A nanobody against a tetratricopeptide repeat protein

The binder covers a mostly helical surface of a tetratricopeptide repeat protein from a Bryobacterales bacterium, where exposed hydrophobic side chains lie among charged and polar ones. Structures and binding outcomes here are all computed with a model, and none is measured.

Target sequence: MAPLNETPRSAVQWHSAAMEELESGHIEDALRSLRRAVEIDPRAWRAWNDLGVVLEALGNRRDAVHCYGRALRAAPDAEEPRRNLMLLALGLSLERSLEMAPPRGNRALLATAR

Starting nanobody, the first parent sequence: QVQLVESGGGLVQAGGSLRLSCAASGIIFNIYIMAWYRQDPGKQRALVARITRQGITTYDDSVKGRFTISRDNAKNTVHLQMNSLKPEDTAVYYCNAQLSDYSPGYWGQGTQVTVSS

This is the structural model for those sequences.
Amino acid sequence: MAPLNETPRSAVQWHSAAMEELESGHIEDALRSLRRAVEIDPRAWRAWNDLGVVLEALGNRRDAVHCYGRALRAAPDAEEPRRNLMLLALGLSLERSLEMAPPRGNRALLATAR
Amino acid sequence: QVQLVESGGGLVQAGGSLRLSCAASGIIFNIYIMAWYRQDPGKQRALVARITRQGITTYDDSVKGRFTISRDNAKNTVHLQMNSLKPEDTAVYYCNAQLSDYSPGYWGQGTQVTVSS
């Protein structure tokens, strides 16, 4: 008898479990399973990418950027994590620029200057 | 479970238009890559149009300029607007959802598109 149910799961098994959990709409379970997968195999670039996608969907963009970066370090030629990272990082950079922009001459000053 | 239901197929004269719709349920729709494939008798399904969760679209060269894929994340739907239809566009069209480029996808039941001369 194969003892897979009685032994610790592998990174691949945790990643597969996460995919099943996403297909069933159980996103928090999928998050936990993906974290386990990348803990066990830090070079599993597909698991890093999928973890980033889940985190992004939950609104945790900073952790998602980290995950996409880890995916690219493990697989520099992978198109999907590069695309995901580029688009998400650009969005974060735009938000930071808007927050750091000087007041538009203070709205009152610009209004009076016409 | 992911369930994809296509609609909007049918018989149309050459030069006409059809709008295919695919309603998705049981999923977190906005994280999926959505696509339309076609299948000719005896052949494997071939990509027609694809749209990523970020809205980036890809089209087969034979349909560029005539077909438009779009998604409505609020309604969990993806659409294929098919204009300037040709008899060569006759096929069964399938909606597809996959989490990533390397994941197995979910498939709808297919909808027949028939374009007459």

Numbering is sequential along each chain rather than by an antibody scheme, and edits always refer to the binder.

We begin with R53N + S100G. In CDR2, R53 rests on target V53, forms a salt bridge with target E56 and hydrogen bonds to target Y68; S100, in CDR3, grazes target D50 and E80. In a word, the prediction is worse, and by a long way. No reliable pose emerges. Asparagine lacks arginine's reach and charge, though the glycine may also loosen CDR3.

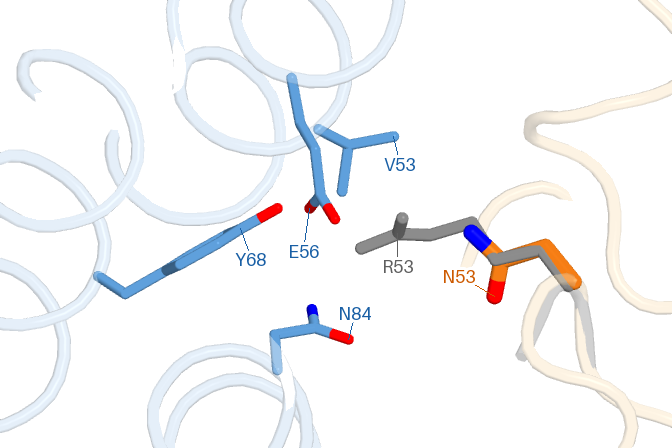
R53N, overlaid on the parent's pose near target V53, E56, Y68 and N84, with the old side chain gray, the new one orange and target residues blue. Only one of the repeated predictions is pictured each time, with dashes for its possible hydrogen bonds; the discussion ignores those that don't recur across predictions.

S100D + Y102G changes that serine again, along with a CDR3 tyrosine that lies against target W45, R46 and D50 and hydrogen bonds to N49, D50 and the R46 backbone. With this pair, the target should be held far more weakly, according to the model. It cannot place the binder confidently. Plausibly, losing the ring empties a pocket while the aspartate repels the target's nearby acids.

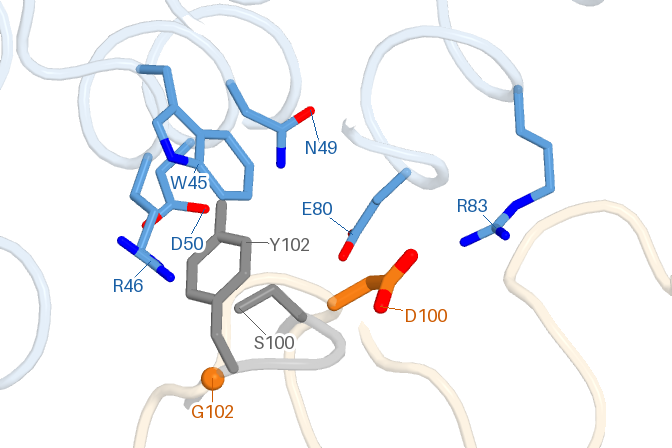
Y102G + S100D, overlaid on the parent's pose near target W45, R46, D50 and E80.

G26P + Y102W alters the same tyrosine and a CDR1 glycine that brushes target E23 and S24. The pair improves predicted binding and becomes the parent sequence. P26 makes no lasting contact, whereas W102 spreads across target W45, R46, N49, D50 and E80 and still hydrogen bonds to D50. Binder S100 also bonds to target D50, and binder V2 makes a backbone hydrogen bond with target E23. The larger ring probably fills the pocket better, although proline could help by stiffening CDR1.

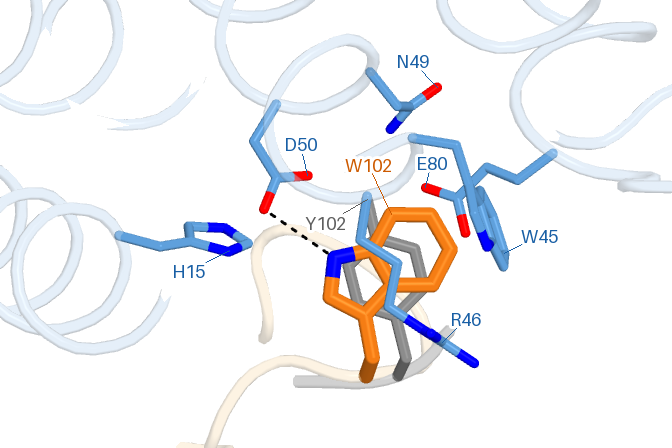
Y102W among target W45, R46, N49, D50 and E80.

I28Y + S100V replaces a CDR1 isoleucine touching target I27 and the serine now bonded to target D50. Its predicted affinity trails the parent's badly, and no dependable pose is found. Valine cannot make that hydrogen bond, and tyrosine may be too bulky for its spot.

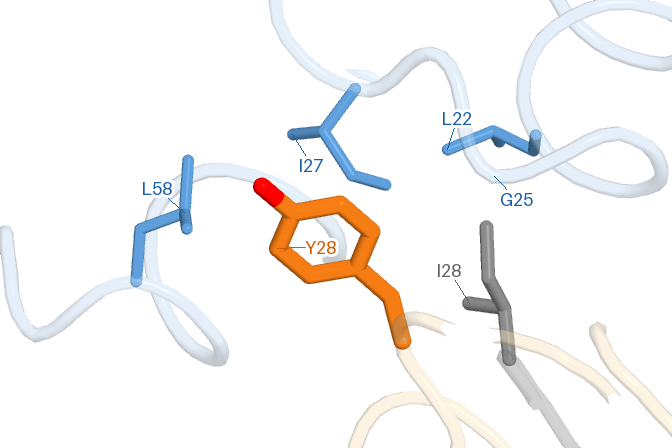
I28Y near target L22, G25, I27 and L58.

S100G + D101G removes the serine and its neighbor, whose backbone bonds to target E80 despite their like charges. This greatly weakens modelled affinity. The G100 backbone bonds to target N49, G101 only skims target E80 and R83, and binder W102 trades target N49 for H15. Adjacent glycines may leave the loop too flexible, outweighing any relief from repulsion.

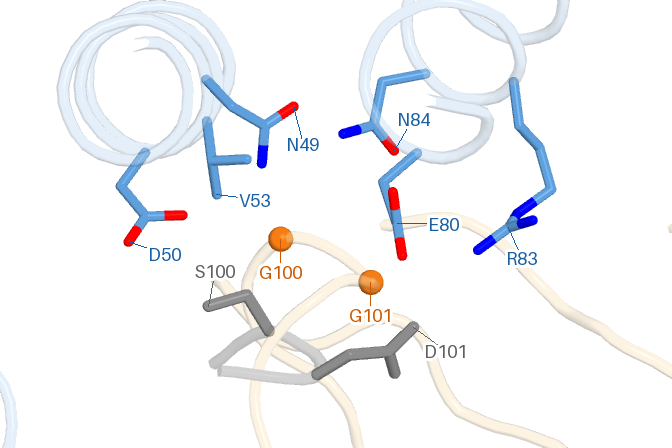
S100G + D101G near target N49, D50, E80 and R83.

In P26T + Y106N, the proline has no steady partner and the CDR3 tyrosine leans on target E23. Predicted binding rises, making this the parent sequence. T26 stays free and N106 hardly reaches E23. Binder I28 gains target L22, binder L99 exchanges target M19 and D50 for E23, and binder V2 loses its backbone bond. The loops seem to resettle, but these contacts don't explain the gain.

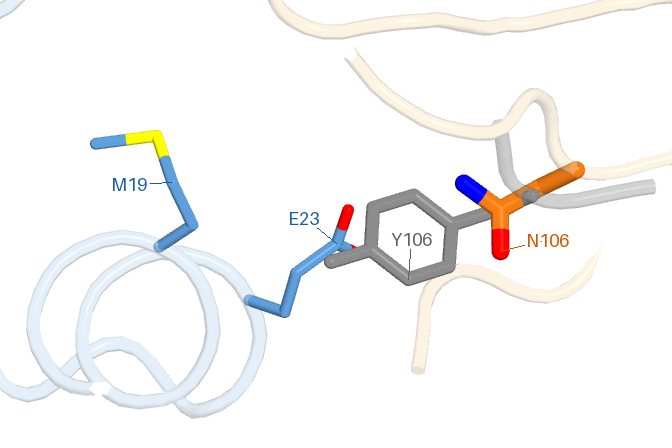
Y106N beside target M19 and E23.

I27M + Y32N changes two CDR1 residues: I27 sits against target G25, and Y32 contacts and hydrogen bonds to target E23. The computed verdict is much worse. Neither replacement keeps a steady contact, and binder I31 slips from target V53 to A57. The original side chains probably help seat CDR1.

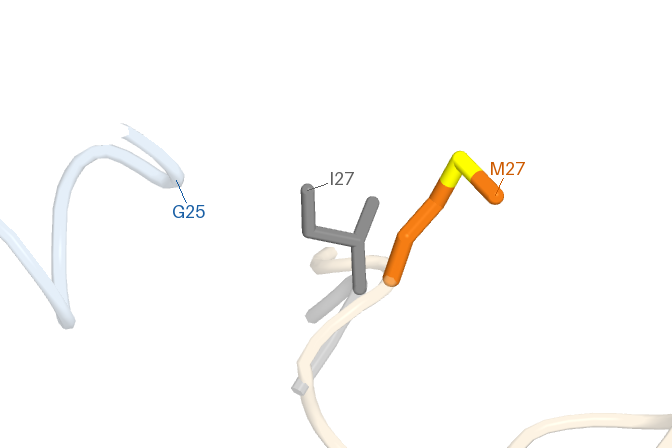
I27M near target G25.

T52L + P104R edits positions in CDR2 and CDR3 that have no steady hold on the target. With these, the target is expected to be held more tightly, and the design becomes the parent sequence. L52 now lies against target R83, probably using the aliphatic part of that side chain. R104 only brushes target E23, though its charge may suit this acidic area. Their contributions can't be separated.

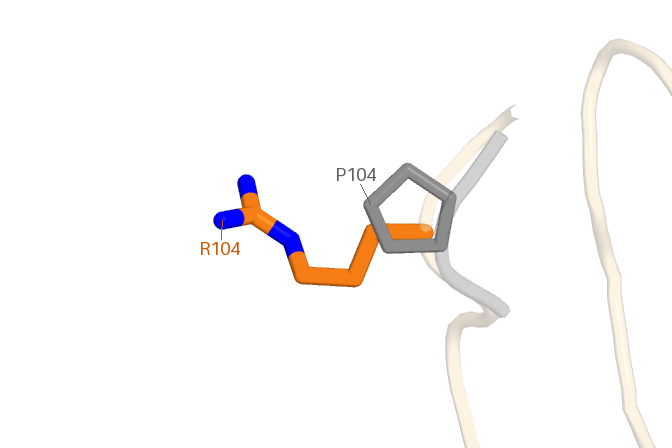
P104R, with no target residue close enough to be drawn.

I27A + Q54G trims the isoleucine on target G25 and a CDR2 glutamine that bonds to target N84 and rests on L87. The pair sharply weakens predicted binding. A27 loses contact, G54 just skims target L87 and R114, and binder R53 loses its links to target E56 and Y68. Q54 may therefore help position its neighbor.

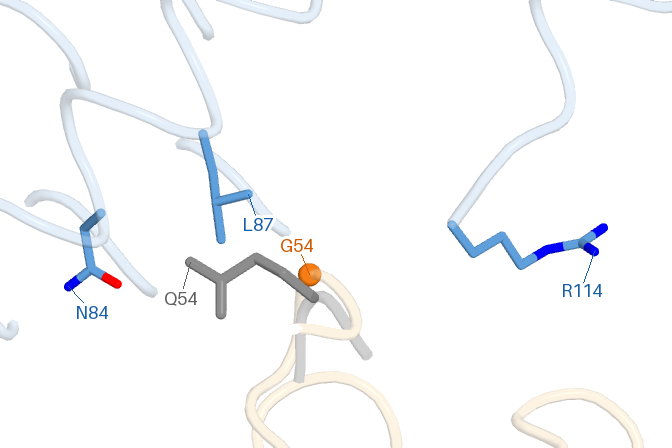
Q54G near target N84, L87 and R114.

L99F + S100Y replaces a CDR3 leucine lying on target L22 and E23, and the serine, which now only grazes target D50 and E80. Modelled affinity falls far short of the parent's. Both rings find partners, F99 on target L22, D50 and V53, and Y100 on target M19 and D50, with a hydrogen bond to D50. But the pose shifts, pulling binder W102 off target W45 and N49, and binder L52 off target R83. The extra bulk seems to displace more useful contacts.

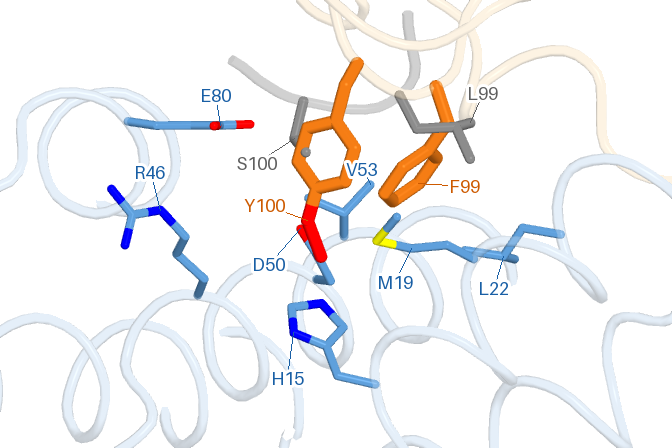
L99F + S100Y near target M19, L22, D50 and V53.

N30H + S100Y combines the same serine edit with one at a CDR1 asparagine that scarcely touches target A57. Predicted affinity is again much weaker, this time without a credible pose. Crowding at position 100 is a shared suspect, though the histidine may contribute.

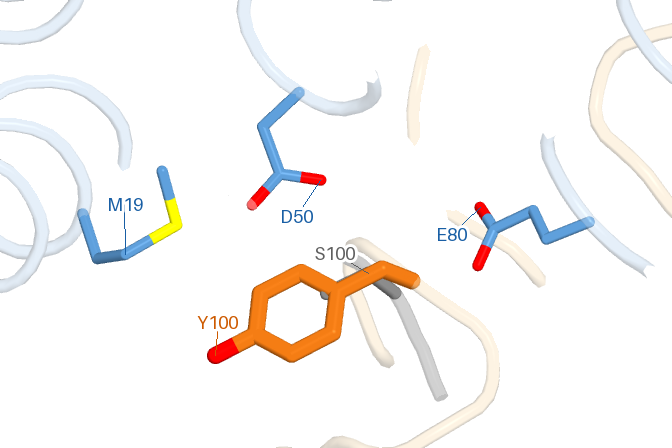
S100Y near target M19, D50 and E80.

I28V + R53E shortens the isoleucine on target L22 and reverses the charge of the arginine, which now bonds to target N84 as well as engaging V53, E56 and Y68. Computed binding drops steeply, and the pose is uncertain. A glutamate facing target E56 would likely turn attraction into repulsion.

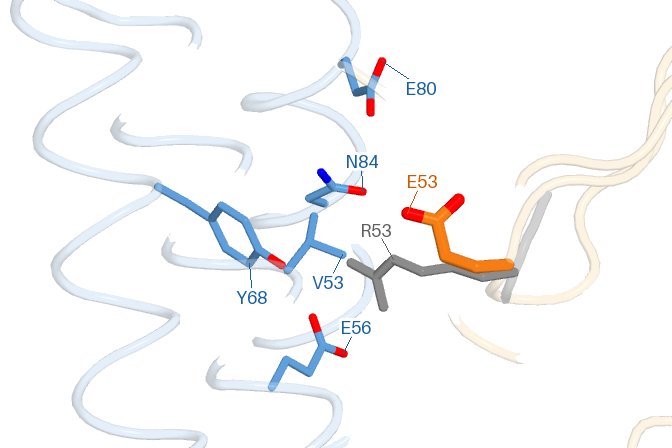
R53E, overlaid on the parent's pose near target V53, E56, Y68 and N84.

S100N + W102Q changes the lightly engaged serine and the tryptophan in the target's W45 pocket. The prediction, in short, is far worse. N100 hydrogen bonds to target D50, but Q102 retains only target R46. The new bond apparently cannot make up for a broad aromatic face.

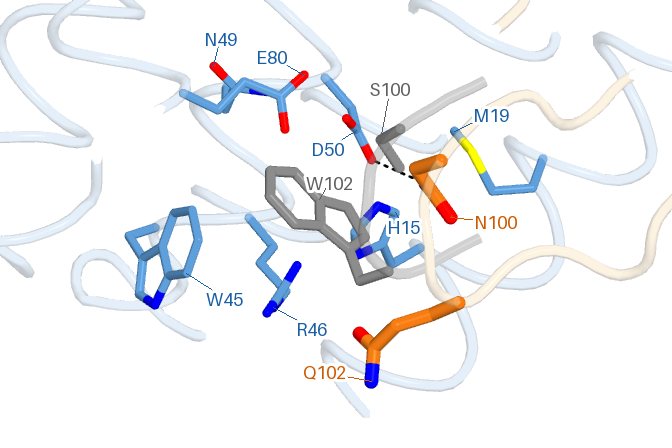
W102Q + S100N near target W45, R46, N49 and D50.

I31T + L52E puts polar side chains in place of the CDR1 isoleucine on target V53 and the leucine on target R83. The model expects a much looser hold. T31 touches target V53 and A57, and E52 gains a salt bridge with target R83 and contact with L87, but binder Q54 loses its bond to target N84. An exposed salt bridge may be poor compensation for hydrophobic packing.

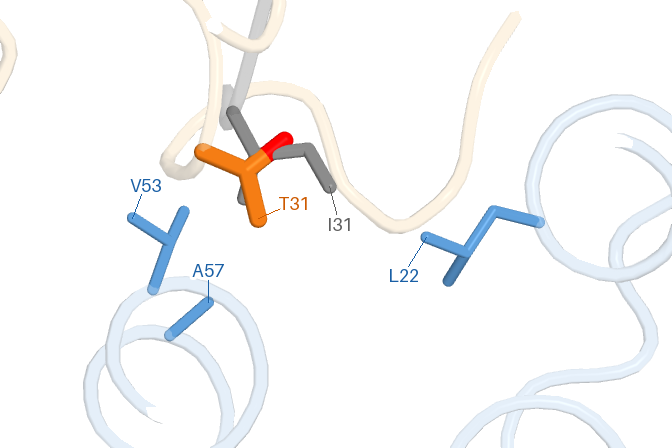
I31T near target L22, V53 and A57.

R53F + W102F swaps both the arginine bridging to target E56 and the pocket tryptophan for phenylalanine. This weakens predicted binding severely, even though binder D101 gains a salt bridge with target R83. F53 lies on target V53 and E56 without polar bonds, and F102 keeps only target W45. Both sites appear to need hydrogen bonding as well as packing.

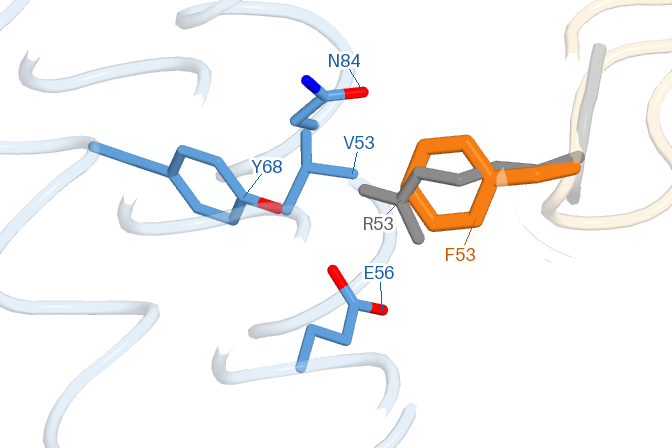
R53F near target V53, E56, Y68 and N84.

I31T + R53K changes the two binder residues resting on target V53. Expected affinity lies far below the parent's. K53 keeps the links to target E56 and Y68 but loses V53 and N84. T31 again touches target V53 and A57, while binder I27 and I28 leave target G25 and L22. Positive charge alone may not suffice, though I31T could itself account for the loss.

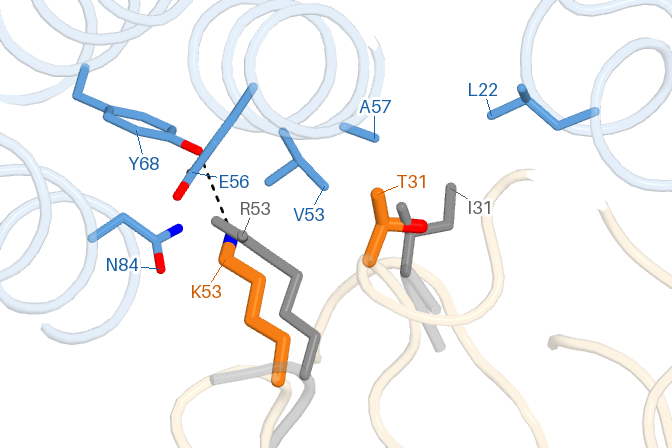
R53K + I31T near target V53, E56, Y68 and N84.

The best design overall is the parent sequence reached with T52L + P104R. Relative to the start it carries G26T + T52L + Y102W + P104R + Y106N, and it is predicted to bind far better, with a confidently modelled interface.

Final sequence: QVQLVESGGGLVQAGGSLRLSCAASTIIFNIYIMAWYRQDPGKQRALVARILRQGITTYDDSVKGRFTISRDNAKNTVHLQMNSLKPEDTAVYYCNAQLSDWSRGNWGQGTQVTVSS

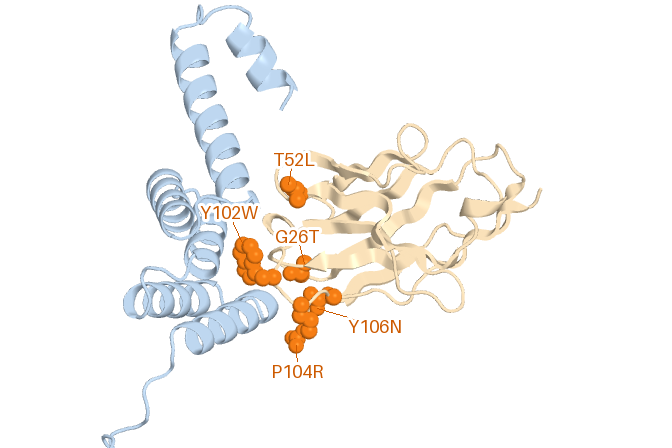
The final complex, with the target pale blue, the binder pale orange and side chains that differ from the start as orange spheres.

Since every edit came paired, preferences at single positions remain inferences. The predictions favor a large, hydrogen-bonding aromatic at binder 102, with tryptophan covering target W45, R46, N49, D50 and E80. They favor arginine at binder 53 to engage target V53, E56, Y68 and N84, with binder Q54 alongside on target N84 and L87. Aliphatic side chains suit binder 27, 28, 31 and 99 over target G25, L22 and V53, and leucine suits binder 52 against target R83. Binder 106 can be a small polar residue, and N106 hydrogen bonds to target E23 in the final model. Serine is best left at binder 100, since every design replacing it is predicted to bind far worse. The predictions argue against glycines in the contacting loops, extra bulk at binder 99 and 100, acids facing target D50 or E56, and giving up hydrophobic packing for an isolated polar bond.